Designing a minibinder against an archaeal HicA family toxin

The target is a type II toxin-antitoxin system HicA family toxin from Archaea.

Target sequence: MSRLVPLNYGKVIKALSKIGYVVNHQRGSHLVMYPENKDKYVSLFRNRNPEYMVVVPAHKPIGRGMVRTIISEIALSVEEFSQLL

Starting binder sequence: QDPFDNPESREAVEYYQEQFGLPDTPEVRQAVREAVAELAAEGIDYEEYKIYLALRRARRRLRRRRQ

A model of the two together, with the target as the first chain:
Amino acid sequence: MSRLVPLNYGKVIKALSKIGYVVNHQRGSHLVMYPENKDKYVSLFRNRNPEYMVVVPAHKPIGRGMVRTIISEIALSVEEFSQLL
Amino acid sequence: QDPFDNPESREAVEYYQEQFGLPDTPEVRQAVREAVAELAAEGIDYEEYKIYLALRRARRRLRRRRQ
Repeated sequence: MSRLVPLNYGKVIKALSKIGYVVNHQRGSHLVMYPENKDKYVSLFRNRNPEYMVVVPAHKPIGRGMVRTIISEIALSVEEFSQLL
Repeated sequence: QDPFDNPESREAVEYYQEQFGLPDTPEVRQAVREAVAELAAEGIDYEEYKIYLALRRARRRLRRRRQ
């Protein structure tokens, strides 16, 4: 079983960018991310239903529970997300 | 606490309500209140992030009703 640890938000941003999310804008201490474009979004998530908007708190670190929440929003397992770190 | 009566929570609710495309109706407001209460009971204590999750949960539930 993959072990999930608290992560600095920059690492989470980098992982999400590998699957096509980009930071659209910042709202206070939160980074609002969307897929780069619709075609990339569709091709990356065959047979999955990820959230179109994902919000990442700009925390060092983001706690384990919130990291797990973000992973679930993009329809990945912990193991799959860990491969993006 | 009612997220629509707290000025700081109200601003976050309005922002995420617009981002998720949720109309400002009594049905939507009730779904948001229920989700906020649930998330608070789950121990989510970052107010803005709690509001974000609440709006997402409310949207998901309201979409299921139409399916």

All structures and binding outcomes described here are computed rather than measured.

1. The first design makes four substitutions in the starting binder: E11->Q, Y15->N, Q19->Y and Y49->W. By the model, it is less likely to bind. In the parent, binder Y15 hydrogen bonds to target H25 and rests against target R27, which binder E11 only grazes. Binder Q19 hydrogen bonds to target Y34, and binder Y49 lies against target H30, V55, P57 and M66. The variant cannot be placed reliably on the target, so its contacts are unknown and no single substitution can be blamed. The starting binder remains the parent.

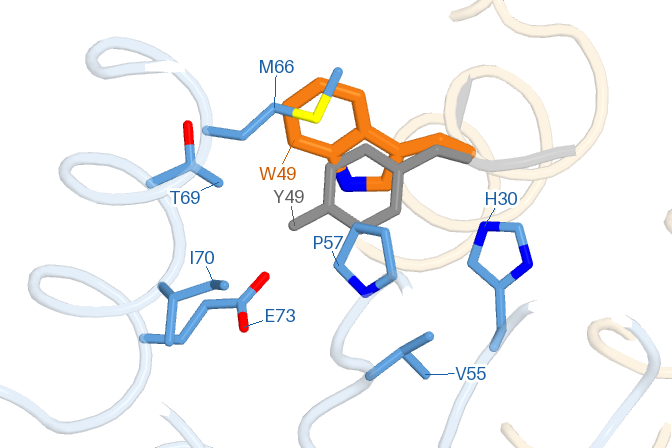
Y49->W with the variant laid onto the parent's pose, showing the old side chain in gray, the new one in orange, and target residues including V55, P57 and M66 in blue. Only one of the repeated predictions is pictured each time, with dashes for its possible hydrogen bonds; only those that persist from model to model count as bonds in the text.

2. Y46->E, in the binder loop before helix 3, is predicted to be helpful. The tyrosine lies against target H59 and M66, whereas the glutamate hydrogen bonds to target H30. Binder Y16 also gains contact with target M53. A plausible reading is that this loop position is better served by a flexible polar group than by an aromatic ring. This design becomes the parent.

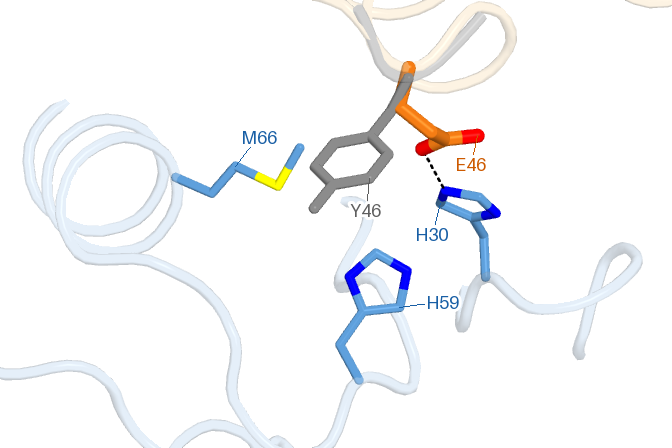
Y46->E beside target H30, H59 and M66.

3. With Q19->M and R56->E, predicted affinity decreases. On helix 1, methionine keeps the contact with target M53 but lacks the amide that bonds to target Y34. On helix 3, the parent's arginine forms salt bridges with target E51 and E73 and a hydrogen bond to the backbone of target M53. Glutamate loses these and puts a negative charge beside both acids. The salt bridge from binder E11 to target R27 also disappears. Charge repulsion is a likely contributor, though the two substitutions are not separated. Neither is kept.

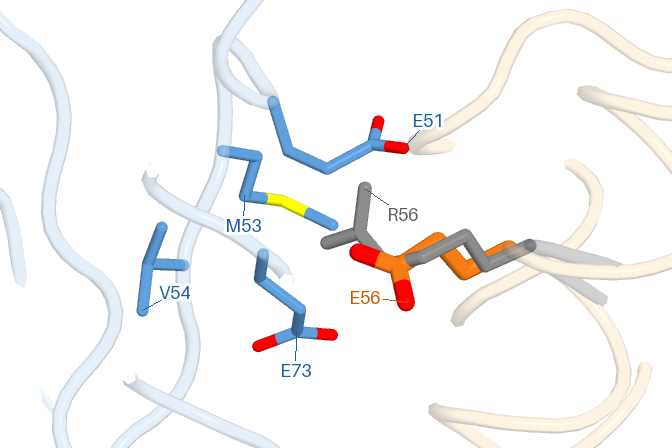
R56->E with target E51, M53, V54 and E73.

4. E48->F and Y49->F, neighbors on helix 3, are together predicted to be very harmful. In the parent, binder E48 lies against target R27 and H30 and forms a salt bridge with the arginine, while binder Y49 covers target P57 and M66. No dependable bound structure emerges for the variant. Losing the charge at 48 is chemically more drastic than losing the hydroxyl at 49, which makes it the stronger suspect, but only by inference. The parent stays.

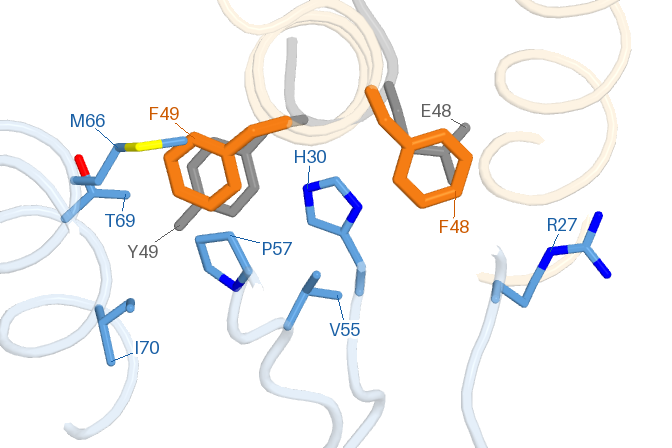
E48->F and Y49->F near target R27, H30, P57 and M66.

5. Y49->W on its own increases predicted affinity. Tryptophan keeps the tyrosine's contacts with target P57 and M66 and extends to target V55 and T69. Its larger ring probably covers this mostly nonpolar patch better, enough to outweigh the loss of the links from binder E11, E46 and L53 to target R27, H30 and T69, respectively. The substitution is carried forward. It also appears in design 1, a reminder that an unfavorable combination says little about each of its parts.

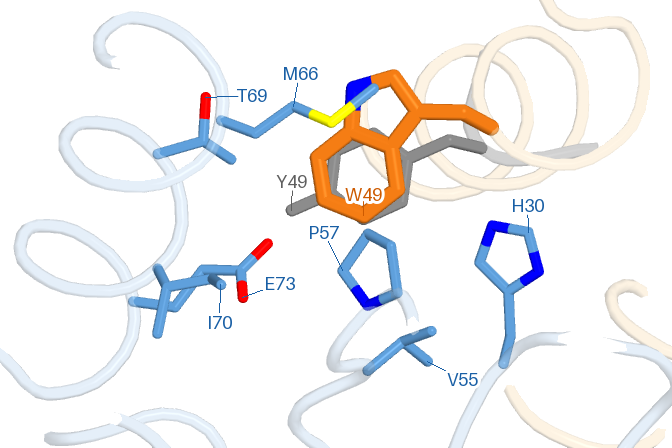
Y49->W among target residues including V55, P57, M66, T69 and I70.

6. A12->Q and Y15->Q, both on helix 1, leave the design much less likely to bind, by the model. In the parent, binder A12 just brushes target R27, and binder Y15 leans on that arginine while hydrogen bonding to target H25. The variant has no trustworthy placement. Glutamine can form hydrogen bonds but offers no aromatic face to an arginine, and at position 12 it may crowd the site. Either could matter, and both substitutions are dropped.

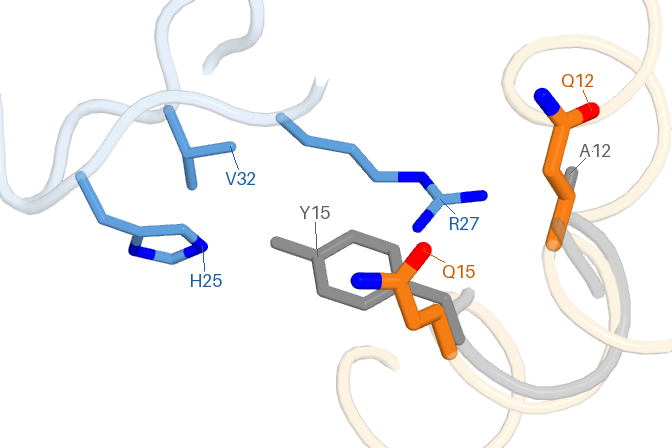
A12->Q and Y15->Q, with the variant laid onto the parent's pose, near target H25, R27 and V32.

7. E48->S lowers predicted affinity sharply. The short, neutral serine hardly reaches target R27 and H30, so the glutamate's packing and its salt bridge to the arginine are gone. A new salt bridge between binder R60 and target E51 does not compensate. Because this substitution stands alone, it is good evidence that the model favors the reach and charge of glutamate here. The parent keeps E48.

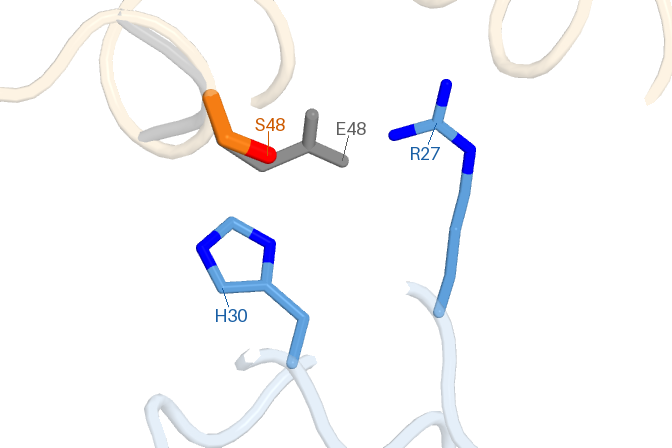
E48->S next to target R27 and H30.

8. The pair F20->L and R56->N is predicted to be helpful. Leucine sits against target M53, as phenylalanine does. Asparagine gives up the salt bridges to target E51 and E73, but still touches the former and hydrogen bonds to the latter and to the backbone of target M53. Binder W49, Y52 and L53 gain contacts with target I70, V54 and T69, respectively, while binder Q19 loses its contact with target M53. The smaller side chains may let helix 3 settle more closely, though the credit cannot be divided between them. Both go into the new parent.

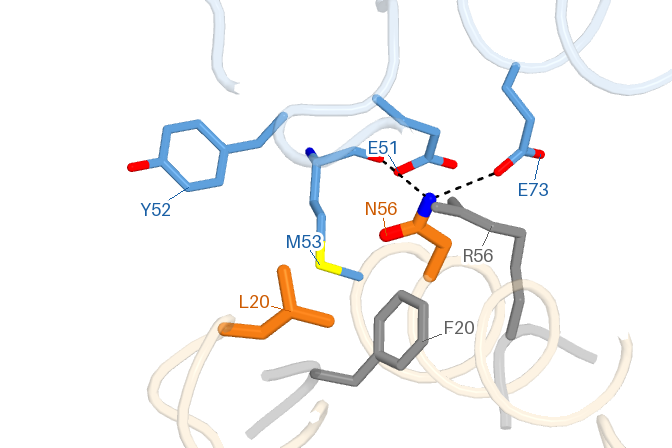
F20->L and R56->N with target E51, Y52, M53 and E73.

9. L20->M is predicted to be very harmful. Both side chains lie against target M53, so the contacts do not explain the size of the drop. The branched, less flexible leucine may fit better, but that is a guess. Leucine stays.

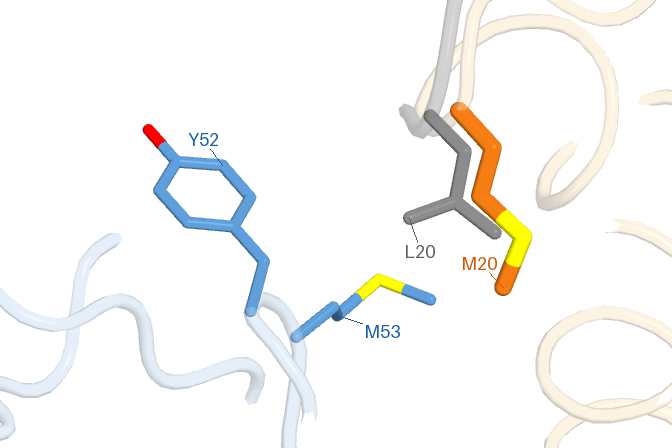
L20->M beside target Y52 and M53.

10. Combining E11->D, E46->L, L53->I and R60->S produces a large decrease in predicted affinity. Binder D11 gains a salt bridge to target R27, and binder I53 keeps the contacts with target T69 and E73. Position 46 loses its light touch on target H30 and M66. At 60, a salt bridge to target E51 and a hydrogen bond to the backbone of target N49 give way to a hydrogen bond to that same glutamate. Elsewhere, binder Y52 loses its bond to target E73, while binder W49 gains contact with target H30 and a bond to the backbone of target V55. The new contacts evidently do not cover the cost, which this design cannot assign to one substitution. The parent is unchanged.

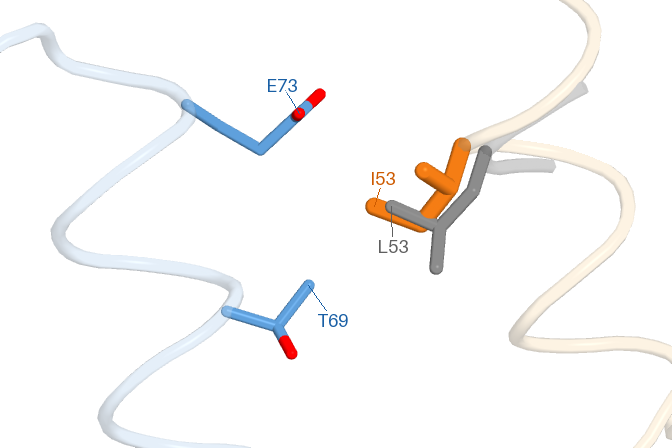
L53->I with target T69 and E73.

11. With S9->D, on helix 1, the design is less likely to bind, by the model. Neither residue makes a lasting contact with the target, so the interface offers no explanation. An effect on the binder's own helix is possible. The substitution is not kept.

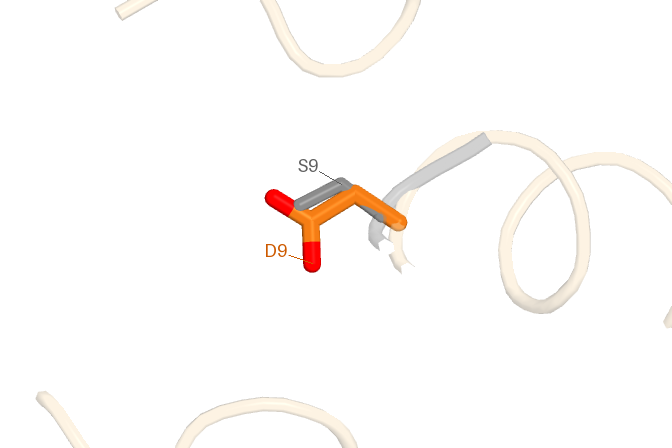
S9->D, with no target residue close enough to be drawn.

12. E11->P, L20->E, E48->D and Y52->E together cut predicted affinity steeply. In the parent, binder Y52 lies along target M53, V54 and V55 and hydrogen bonds to target E73 and the backbone of target V55. The variant yields no reliable complex, but each substitution has a plausible cost. Glutamate at 52 removes the ring and brings a like charge toward target E73, and glutamate at 20 puts a charge against nonpolar target M53. Aspartate at 48 shortens the reach to target R27, and proline may disrupt helix 1. All four are discarded.

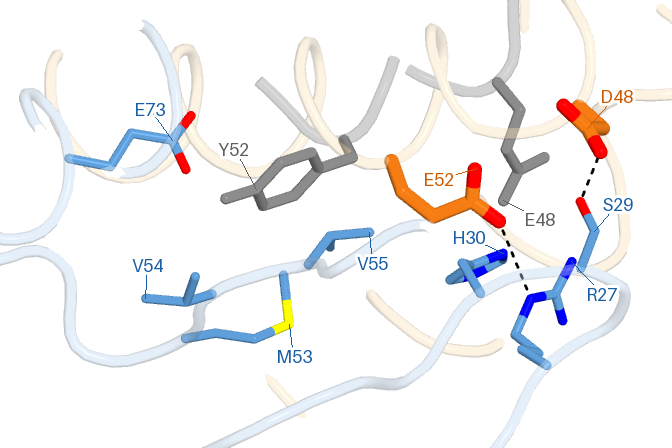
Y52->E and E48->D near target R27, H30, M53, V55 and E73.

13. E46->L alone is predicted to be very harmful. The parent's glutamate only skims target H30 and M66, and leucine makes no stable contact, yet the effects spread along helix 3. Binder Y52 loses its contact with target V54 and its bond to the backbone of target V55, and binder L53 leaves target E73. Binder W49 picks up that backbone bond and touches target H30, while binder Q19 regains target M53. This suggests that the loop residue influences how the helix sits, and it may account for much of the drop in design 10. The parent is retained.

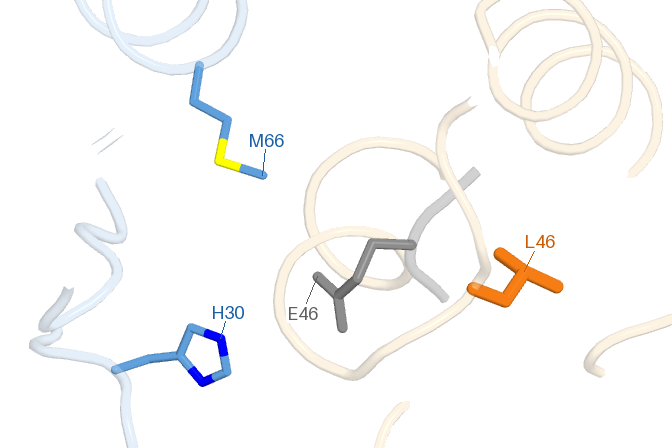
E46->L near target H30 and M66.

14. E46->T with E48->Q makes the design far less likely to bind, by the model. Neither new residue holds a contact with the target, so the salt bridge to target R27 is lost. Binder Y52 also loses its hydrogen bond to target E73, while binder W49 gains contact with target H30. Glutamine is nearly the size of glutamate, which hints that charge matters at 48, although the loop substitution could also be responsible. Neither is carried forward.

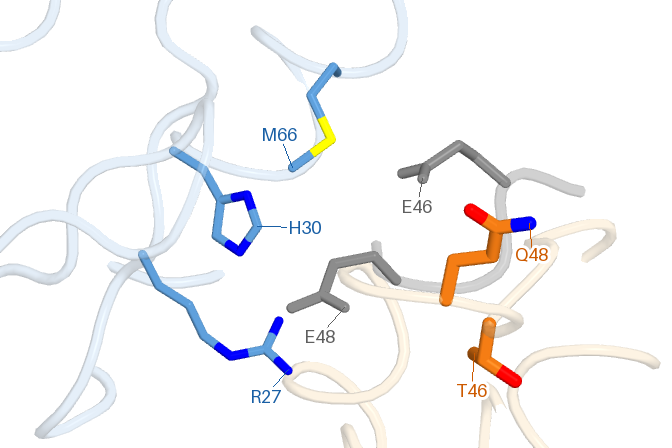
E46->T and E48->Q with target R27, H30 and M66.

15. With Q17->L, E18->K and Q19->E on helix 1 and A40->S on helix 2, predicted affinity increases. Only position 19 has a steady target contact, and glutamate keeps the glutamine's hydrogen bond to target Y34. Binder E11 also regains its salt bridge with target R27. A carboxylate may be a better acceptor for the tyrosine hydroxyl, or the other substitutions may act through the binder's fold. The design does not distinguish these possibilities, and all four substitutions pass to the new parent.

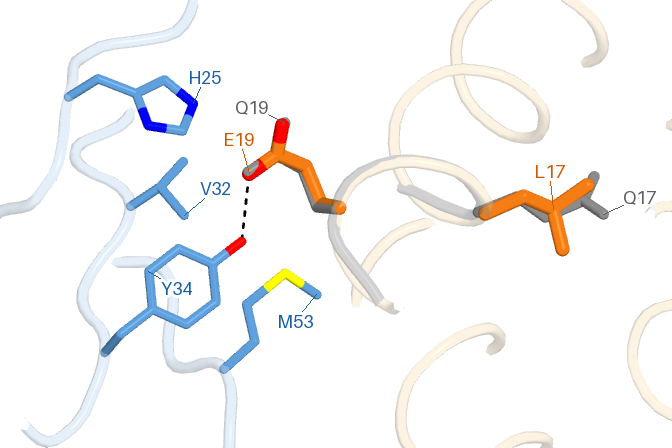
Q19->E and Q17->L with target H25, V32, Y34 and M53.

16. The set Y15->F, E19->I, L20->I and E48->Y is predicted to be harmful. Binder F15 rests against target H25 and R27 but has no hydroxyl to bond to the histidine. Binder I19 exchanges its hydrogen bond for packing against target Y34, Y52 and M53, and binder I20 still meets target M53. Binder Y48 loses the salt bridge to target R27 and only grazes target H30. Binder Y16, E46 and R60 gain contacts, but binder Y52 and R60 lose their bonds to the target backbone. Added nonpolar surface seems a poor exchange for these specific polar pairings, and the parent stays.

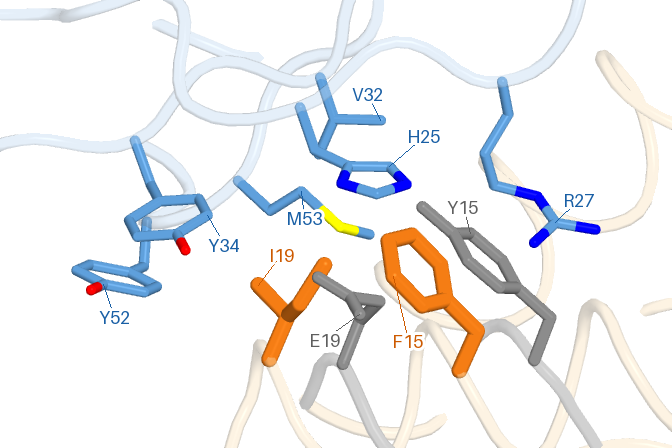
E19->I and Y15->F near target H25, R27, Y34, Y52 and M53.

17. E46->I decreases predicted affinity. Isoleucine makes fuller contact with target M66 than the glutamate does, so the contacts alone do not account for the result. Tyrosine, leucine and isoleucine all fare worse than glutamate here, which suggests that the loop prefers a charged side chain to a hydrophobic one. The substitution is dropped.

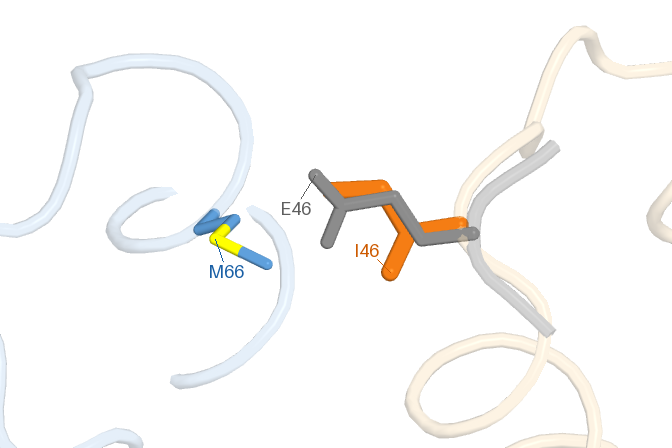
E46->I beside target M66.

The best design overall is design 15, which carries Q17->L, E18->K, Q19->E, F20->L, A40->S, Y46->E, Y49->W and R56->N. Its interface is modelled with confidence, and it is predicted to be far more likely to bind than the starting binder.

Final binder sequence: QDPFDNPESREAVEYYLKELGLPDTPEVRQAVREAVAELSAEGIDEEEWKIYLALNRARRRLRRRRQ

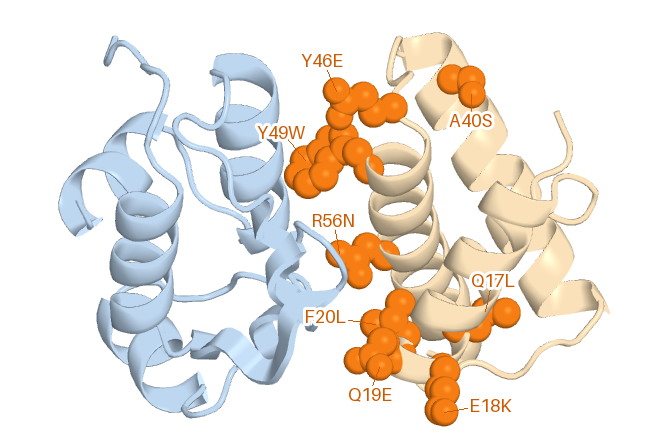
The whole final complex, with the target in pale blue, the binder in pale orange and the side chains that differ from the start as orange spheres.

The predictions favor an interface centered on binder helix 3. It has glutamate at 48 to pair with target R27, and tryptophan at 49 to cover target P57, M66, T69 and I70. Both choices are supported by single substitutions, as is glutamate at 46 in the preceding loop. The rest of the helix is supported by modelled contacts and combined substitutions: tyrosine at 52 along the target strand from M53 to V55, leucine at 53 against target T69 and E73, asparagine at 56 bonding to target E73 and the strand backbone, and arginine at 60 pairing with target E51.

On binder helix 1, the favored arrangement has tyrosine at 15 against target H25 and R27, a hydrogen bond acceptor at 19 for target Y34, and leucine at 20 against target M53. The predictions argue against removing the acid at binder position 48, placing a hydrophobic residue at 46 or using methionine at 20. Less directly, they also disfavor putting acids near target E51 and E73 or replacing the binder's tyrosines at 15 and 52.